A binder for this site on HypA, an archaeal hydrogenase maturation factor, faces a mixed chemical problem. The largely helical surface places greasy side chains beside amides and charges, and covering the former risks stripping water from the latter.

Target sequence: MDEVMQKVGTVLVNLMQDLSRLSTNGEAHVRVNNHLCEPEQFEALFGHFTRGTILERINLHVEELDTRVECSCGYREQLVDSKKGYTKCPECGKFAEVKNNAYELVSPDPSRAGMRKSIKF

The starting minibinder, 81 residues long: MNLRVVKEFDVPSDNPEDRGYILVDGDIRVYAFKVFLLNVWAVMIFVVKGGKMKPLKTLLIDSETDYETVVRKIREKVAAQ

Folding the sequences together gives this model.
Amino acid sequence: MDEVMQKVGTVLVNLMQDLSRLSTNGEAHVRVNNHLCEPEQFEALFGHFTRGTILERINLHVEELDTRVECSCGYREQLVDSKKGYTKCPECGKFAEVKNNAYELVSPDPSRAGMRKSIKF
Amino acid sequence: MNLRVVKEFDVPSDNPEDRGYILVDGDIRVYAFKVFLLNVWAVMIFVVKGGKMKPLKTLLIDSETDYETVVRKIREKVAAQ
């Protein structure tokens, strides 16, 4: 509980810093895992924290970031509430990594500036 | 009311001055983050009710404001609820 809200605040601060550096022109797109924060609540918090700052005019689009399994064989599936770092692929039988990020900055693309794209739990 | 710091932590950012604090007074939980590049304290205030965190208020406070004054402003906002 306290750790989740600490993480939400940390993600918000990182987003505000990233958008300040990336010189966006009014649009930004992020994905937020609903185990961290509901997209609507994340957008509302961003609006509250950016009012009166240079980020005030940014229209933030927030969509849900799913926990996913991705197998090297090409299998991809959304998982609901997995604690595991790996799960068995139903197509090929190999263990595939579970991707469980808390947050991802989609646009503006931070990788062109050498900045991180996502934050893990 | 007596908000006390129960945790101080590093925020993963490029700026070492970006610090986070958790303050507690009974059921009140406060998450305060100093955001250096924007010159603000970003503050989330919650109340714990039935084992759940319910949002109470969010604040932006000028980063030039010293810590004691930030805590006083938080106390004022909580008391107004």

All structures and outcomes here were computed, and none was measured in a laboratory. Every substitution was made in the binder, on the best design so far, called the reference.

## Design 1

Ile22 to Met, Phe33 to Lys and Leu37 to Ile came together. Ile22 had grazed target Gln6, Phe33 had covered target Gly9 and Val13, and Leu37 had rested against target Gln17 and Arg21. Predicted affinity fell far below the reference's. No reliable pose emerged. Putting a charge on a nonpolar patch may have been costly, but that substitution was not isolated.

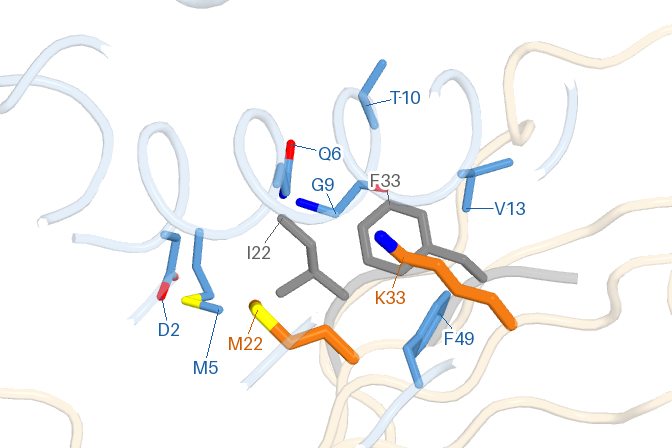
Phe33 to Lys and Ile22 to Met near target Gln6, Gly9 and Val13, with old side chains gray, new ones orange and target residues blue. Throughout, dashed lines are the polar contacts of just the one model drawn; the text goes by what most predictions agree on, which may be fewer bonds.

## Design 2

Next came Leu60 to Phe, at a strand position touching target Phe49. It hurt predicted binding badly. The binder's placement became uncertain; perhaps a rigid ring could not fit where the branched leucine had.

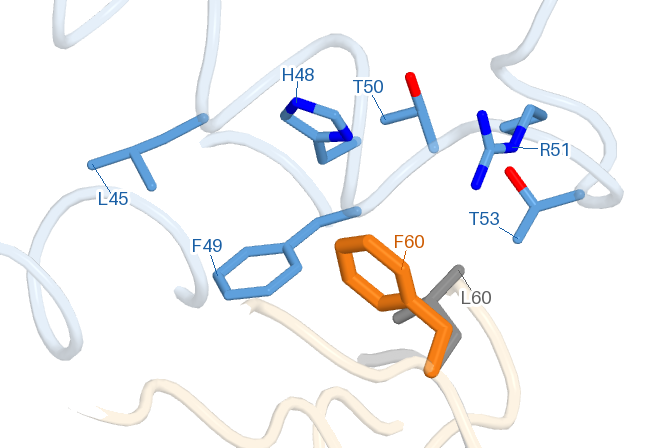
Leu60 to Phe, overlaid on the earlier pose, near target His48 and Phe49.

## Design 3

This design combined Phe9 to Leu, Ala42 to Ile and Val43 to Met. Phe9 had leaned on target Gln6 and Ala42 on target Phe49, which Val43 only brushed. The trio was predicted to make the binder far less potent. Without a trustworthy complex, crowding near target Phe49 and loss of the binder's ring both remained possible causes.

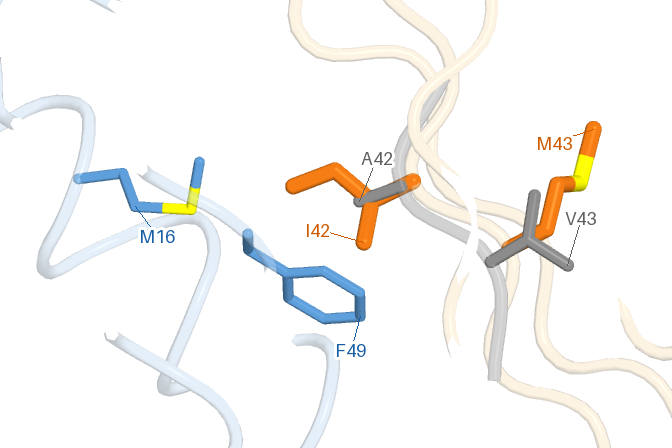
Ala42 to Ile and Val43 to Met, overlaid on the earlier pose, near target Met16 and Phe49.

## Design 4

Tyr31 to Leu, Val35 to Tyr and Ala42 to Leu altered the sheet. Tyr31 had hydrogen-bonded to target Asp2 and lain against it and Met5; Val35 had touched target Val13, and Ala42 target Phe49. Versus the reference, the variant was predicted to be the weaker binder. Its pose was unresolved, so the missing hydroxyl and the added bulk were only suspects.

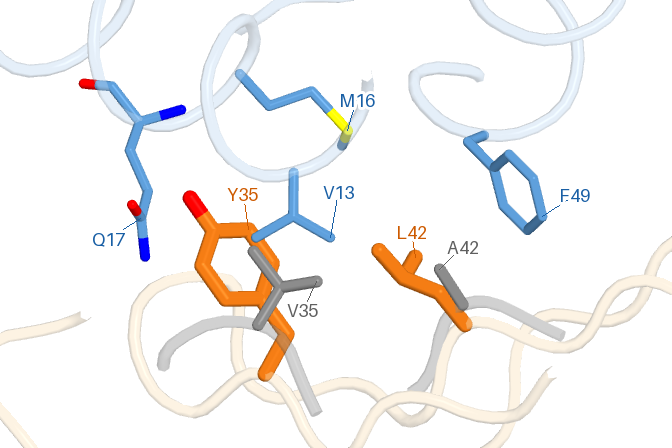
Val35 to Tyr and Ala42 to Leu near target Val13, Met16 and Phe49.

## Design 5

Asp18 to Asn changed a loop residue that hydrogen-bonded to target Gln17. With it, the modelled complex was tighter, and this became the reference. Asn18 kept the bond and also met target Val13. A neutral amide probably paid less than a carboxylate to shed water beside that nonpolar side chain.

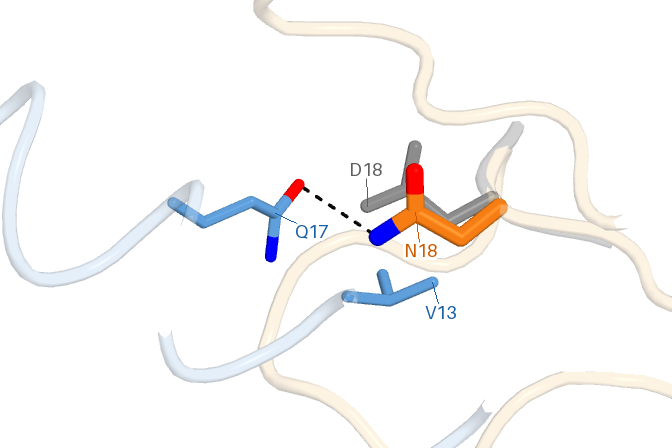
Asp18 to Asn beside target Val13 and Gln17.

## Design 6

Val11 to Asn replaced a loop residue nestled against target Thr10 and Val13. Computed affinity dropped steeply. No dependable pose remained, but an amide plausibly made a poor replacement for valine's methyl groups on this patch.

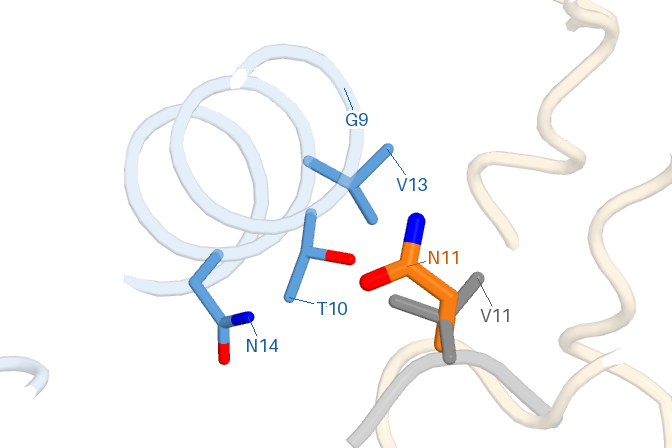
Val11 to Asn near target Thr10, Val13 and Asn14.

## Design 7

Lys7 to Glu reversed the charge of a strand residue hydrogen-bonded to target Gln6. This greatly harmed predicted binding and left the docking uncertain. Glutamine can hydrogen-bond with either side chain, so that contact alone did not explain the result.

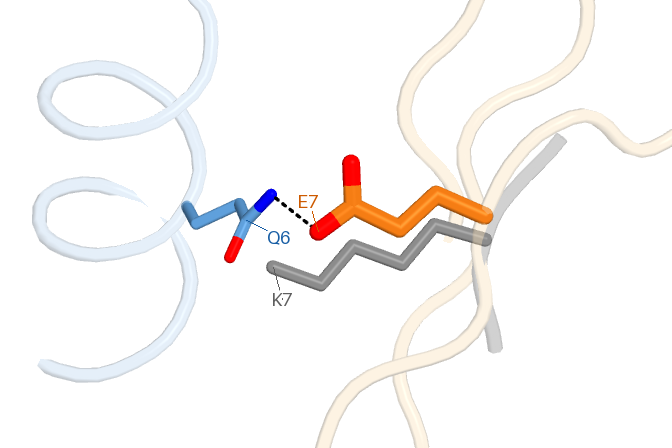
Lys7 to Glu beside target Gln6.

## Design 8

Ala42 to Arg replaced the methyl group that met target Phe49. The prediction was for a much less potent binder, with no settled placement. A long, charged side chain may have lacked room or water there. Both earlier designs that enlarged this position had also lost ground, though with other substitutions present.

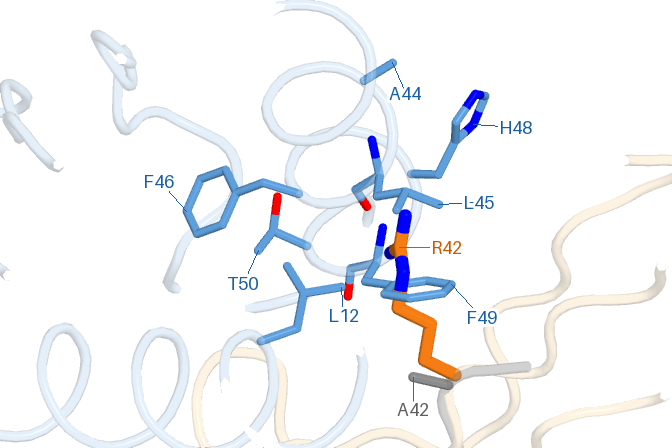
Ala42 to Arg, overlaid on the earlier pose, near target Leu45, His48 and Phe49.

## Design 9

Asp14 to Glu accompanied Phe36 to Arg and Arg72 to Glu. Asp14 had formed a salt bridge with target Arg21, while the other two had no persistent target partner. Against the reference, this was the weaker binder in the model. Glu14 kept the bridge, Arg36 and Glu72 stayed off the target, and binder Met44 gained target Met5. These contacts did not account for the decline.

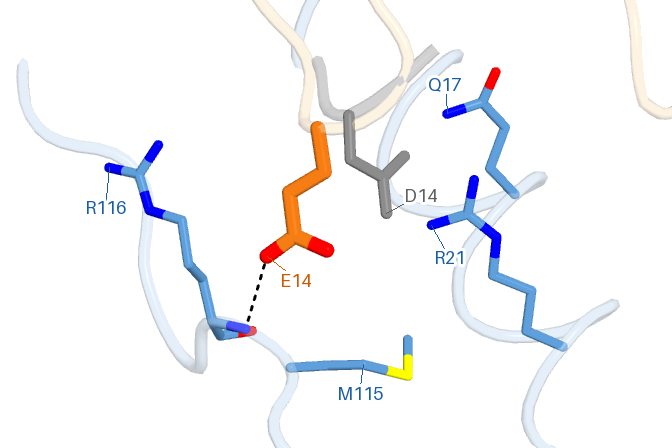
Asp14 to Glu near target Gln17, Arg21 and Arg116.

## Design 10

Asp14 to Glu, at the bridge to target Arg21, was then made alone. The predicted complex was essentially no different, and the reference stood. The bridge survived, although binder Val35 lost target Val13. Either acid apparently reached the flexible arginine, suggesting that design 9's decline involved its other substitutions.

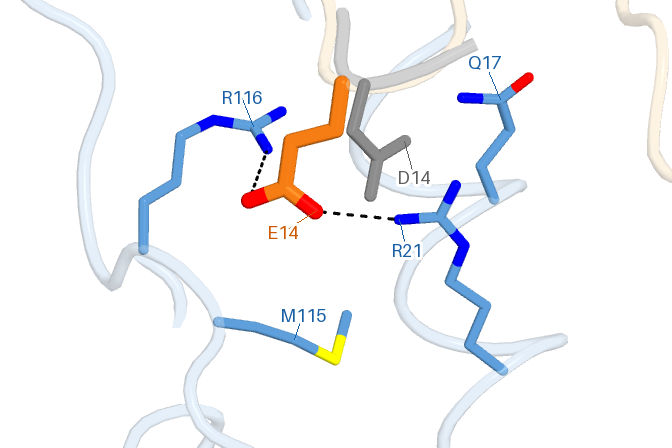
Asp14 to Glu alone, near target Gln17 and Arg21.

## Design 11

Tyr31 to Trp enlarged the ring that lay against target Asp2 and Met5 and hydrogen-bonded to the former. Predicted affinity decreased sharply, and the pose became unreliable. Tryptophan is aromatic and can donate a hydrogen bond, but probably could not reproduce tyrosine's shape and hydroxyl position.

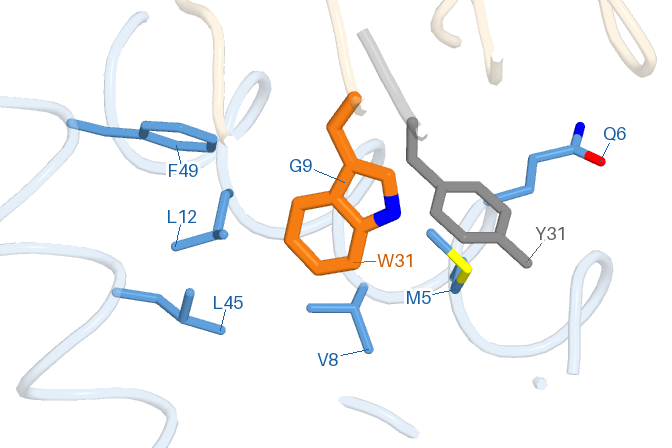
Tyr31 to Trp near target Met5, Gln6 and Gly9.

## Design 12

Phe33 to Met, Met53 to Phe and Leu59 to Ile came next. Phe33 had covered target Gln6, Gly9 and Val13, Met53 had touched target Met1, and Leu59 had skimmed target Phe49. Together they hurt computed binding severely, leaving no credible pose. Glycine leaves a flat spot on a helix that may favor a ring, though Phe33 was never replaced alone.

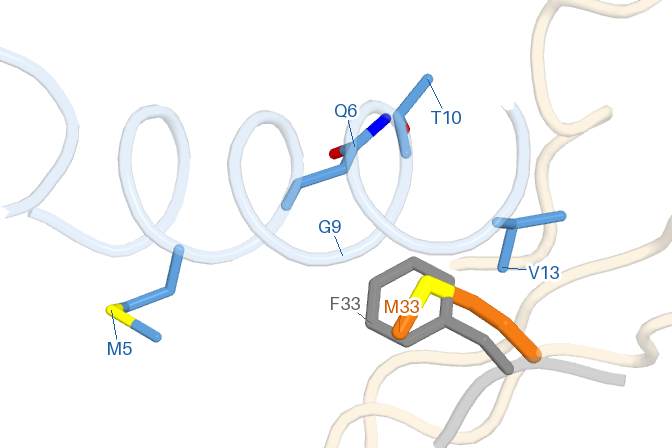
Phe33 to Met near target Gln6, Gly9 and Val13.

## Design 13

Leu38 to Ala shortened a loop residue lying against target Met16, Ile54 and Leu55. It was predicted to render the binder far less potent. With the placement in doubt, it was unclear whether lost nonpolar contact or the loop's conformation was responsible.

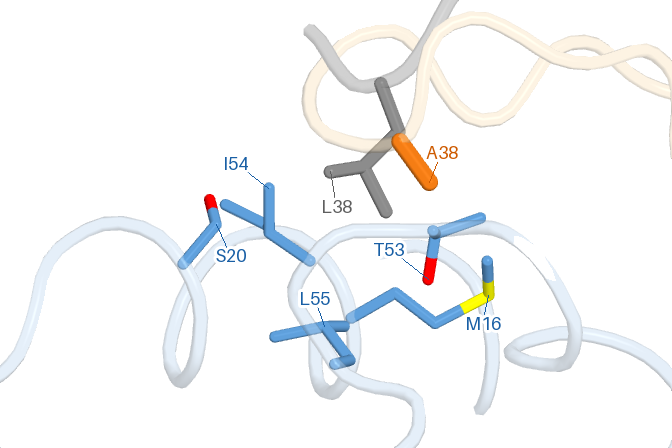
Leu38 to Ala, overlaid on the earlier pose, near target Met16, Ile54 and Leu55.

## Design 14

Pro12 to Glu, Asn15 to Asp and Phe36 to Arg were combined. Pro12 had touched target Thr10 and hydrogen-bonded through its backbone to target Asn14; Asn15 had grazed target Gln17, and Phe36 had no lasting partner. This variant was predicted to be the stronger binder and became the reference.

Glu12 formed a salt bridge with target Lys7 and touched target Ile119. Asp15 still only grazed target Gln17, Arg36 stayed off the target, and binder Met44 gained target Met5. The new charge pair was a plausible contributor, but no variant isolated it.

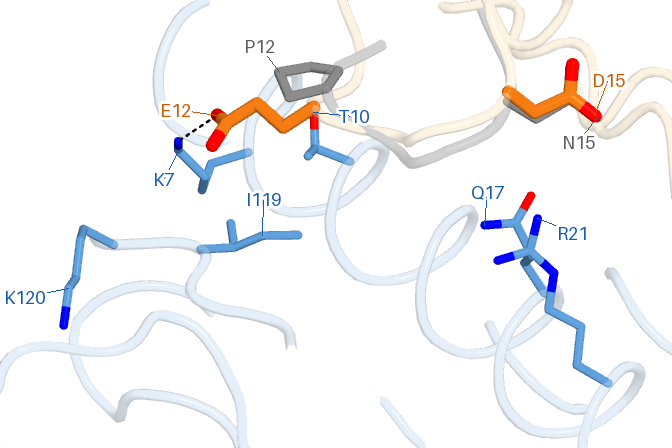
Pro12 to Glu and Asn15 to Asp near target Lys7, Thr10, Gln17 and Ile119.

## Design 15

Asp15 to Phe, Tyr31 to Gln and Leu37 to Lys followed. Asp15 had brushed target Gln17, Tyr31 had engaged target Asp2 and Met5, and Leu37 had rested on target Gln17 and Arg21. With them, the modelled complex was much weaker and poorly defined. Losing the tyrosine again was one suspect, as was placing lysine near the target's arginine.

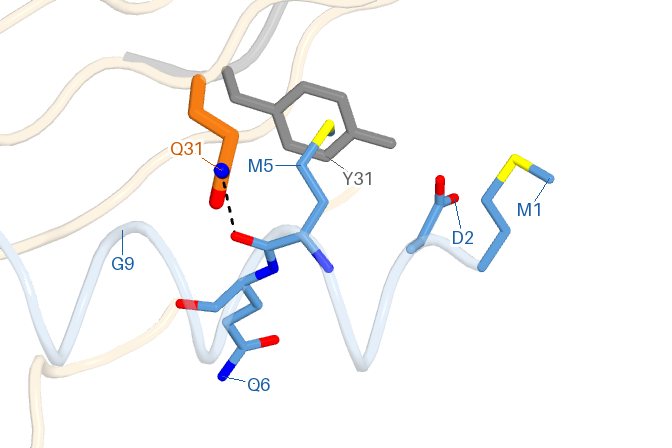
Tyr31 to Gln near target Asp2, Met5 and Gln6.

## Design 16

Lys7 to Glu was repeated on the newer reference, where the lysine still hydrogen-bonded to target Gln6. Predicted affinity roughly matched the reference's, and the substitution was not kept. Glu7 preserved the bond. The contrast with design 7 suggested that tolerance depended on the rest of the binder.

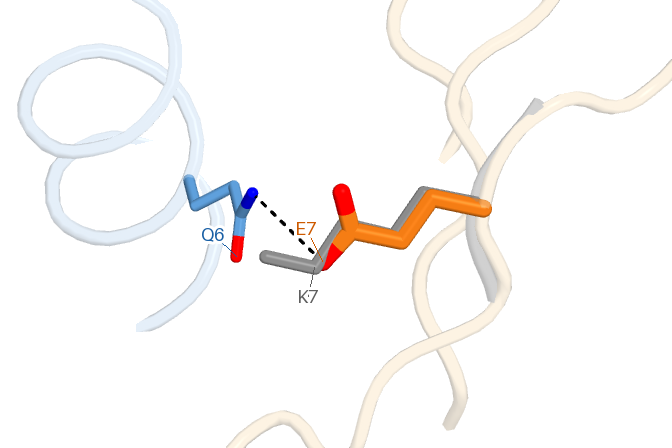
Lys7 to Glu in the newer background, beside target Gln6.

## Design 17

Leu38 to Gly removed the side chain that met target Met16, Ile54 and Leu55. It helped predicted binding greatly and gave a new reference.

Gly38 made no stable target contact, but its neighbors shifted. Binder Leu37 gained target Met16, Val35 gained target Gln17, and the Glu12 backbone hydrogen-bonded to target Arg116. Meanwhile Glu12 lost target Ile119, Ile22 lost target Asp2, and Phe33 lost target Val13. Since alanine had fared so poorly, albeit in an earlier background, smallness alone seemed insufficient. Glycine allows backbone angles that other residues resist, which may have let the loop and sheet reseat.

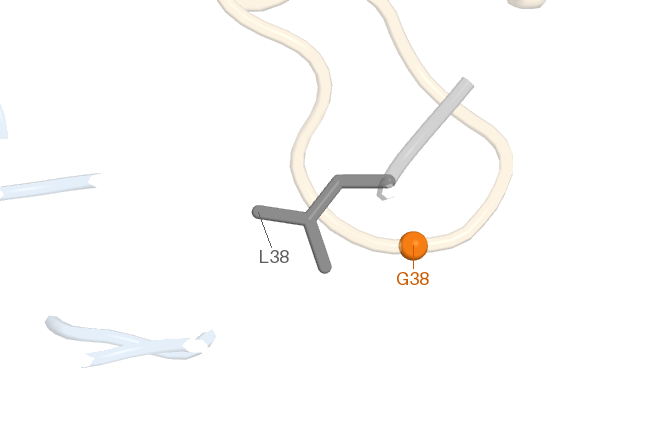
Leu38 to Gly, with the old binder overlaid on the new pose and no target residue close enough to draw.

## Design 18

Thr58 to Phe replaced a loop residue that touched target Phe49 and hydrogen-bonded to its backbone. The variant was predicted to be about equally potent and was not kept. Phe58 found no regular partner, but binder Lys57 reached target Phe49 and the His48 backbone, and Phe33 regained target Val13. Binder Val35 lost target Met16, and Leu56 lost its backbone bond to target His48. Gains and losses apparently cancelled.

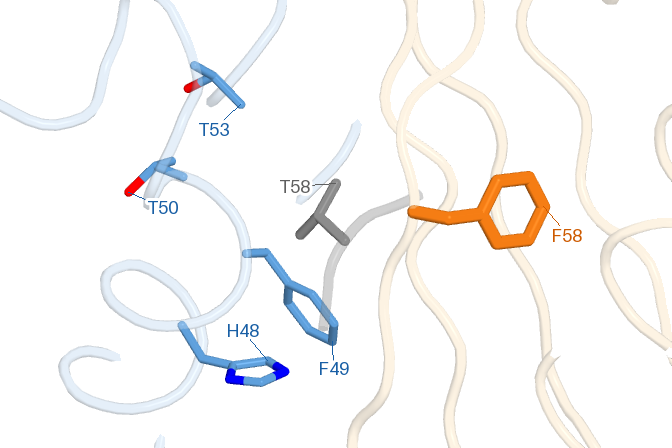
Thr58 to Phe near target His48, Phe49 and Thr53.

## What this target wants

Design 17 was the best overall, with a confidently modelled interface and far stronger predicted binding than the start. It carried Pro12 to Glu, Asn15 to Asp, Asp18 to Asn, Phe36 to Arg and Leu38 to Gly.

Final sequence: MNLRVVKEFDVESDDPENRGYILVDGDIRVYAFKVRLGNVWAVMIFVVKGGKMKPLKTLLIDSETDYETVVRKIREKVAAQ

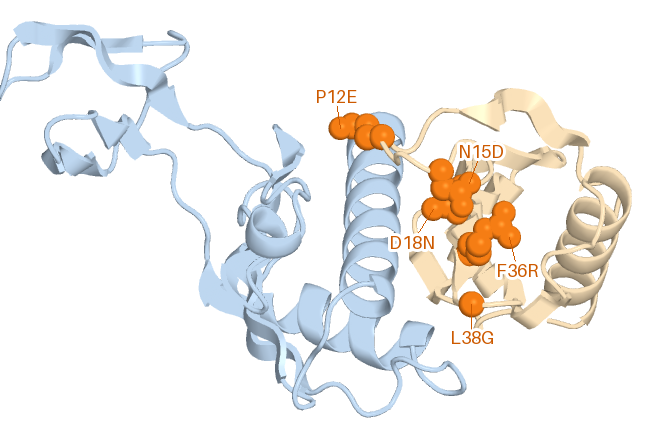
The final complex, with the target pale blue, the binder pale orange and side chains differing from the start as orange spheres.

The predictions favored a closely fitted, mostly nonpolar center. Binder Tyr31 met target Asp2 and Met5, Phe33 covered target Gly9, and Val11 and Val35 met target Val13. Binder Met44 and Phe46 lay against target Phe49, while Leu37, next to the flexible Gly38, covered target Met16, Ile54 and Leu55.

Around that center, they favored matched polar partners: a neutral amide at binder position 18 for target Gln17, either acid at 14 for target Arg21, and possibly glutamate at 12 for target Lys7. Binder Arg29 paired with target Asp2 in both the starting and final models.

They disfavored asparagine at binder position 11, tryptophan at 31, alanine at 38, and extra bulk at 42 or 60, bearing in mind that a substitution's effect could change with its background.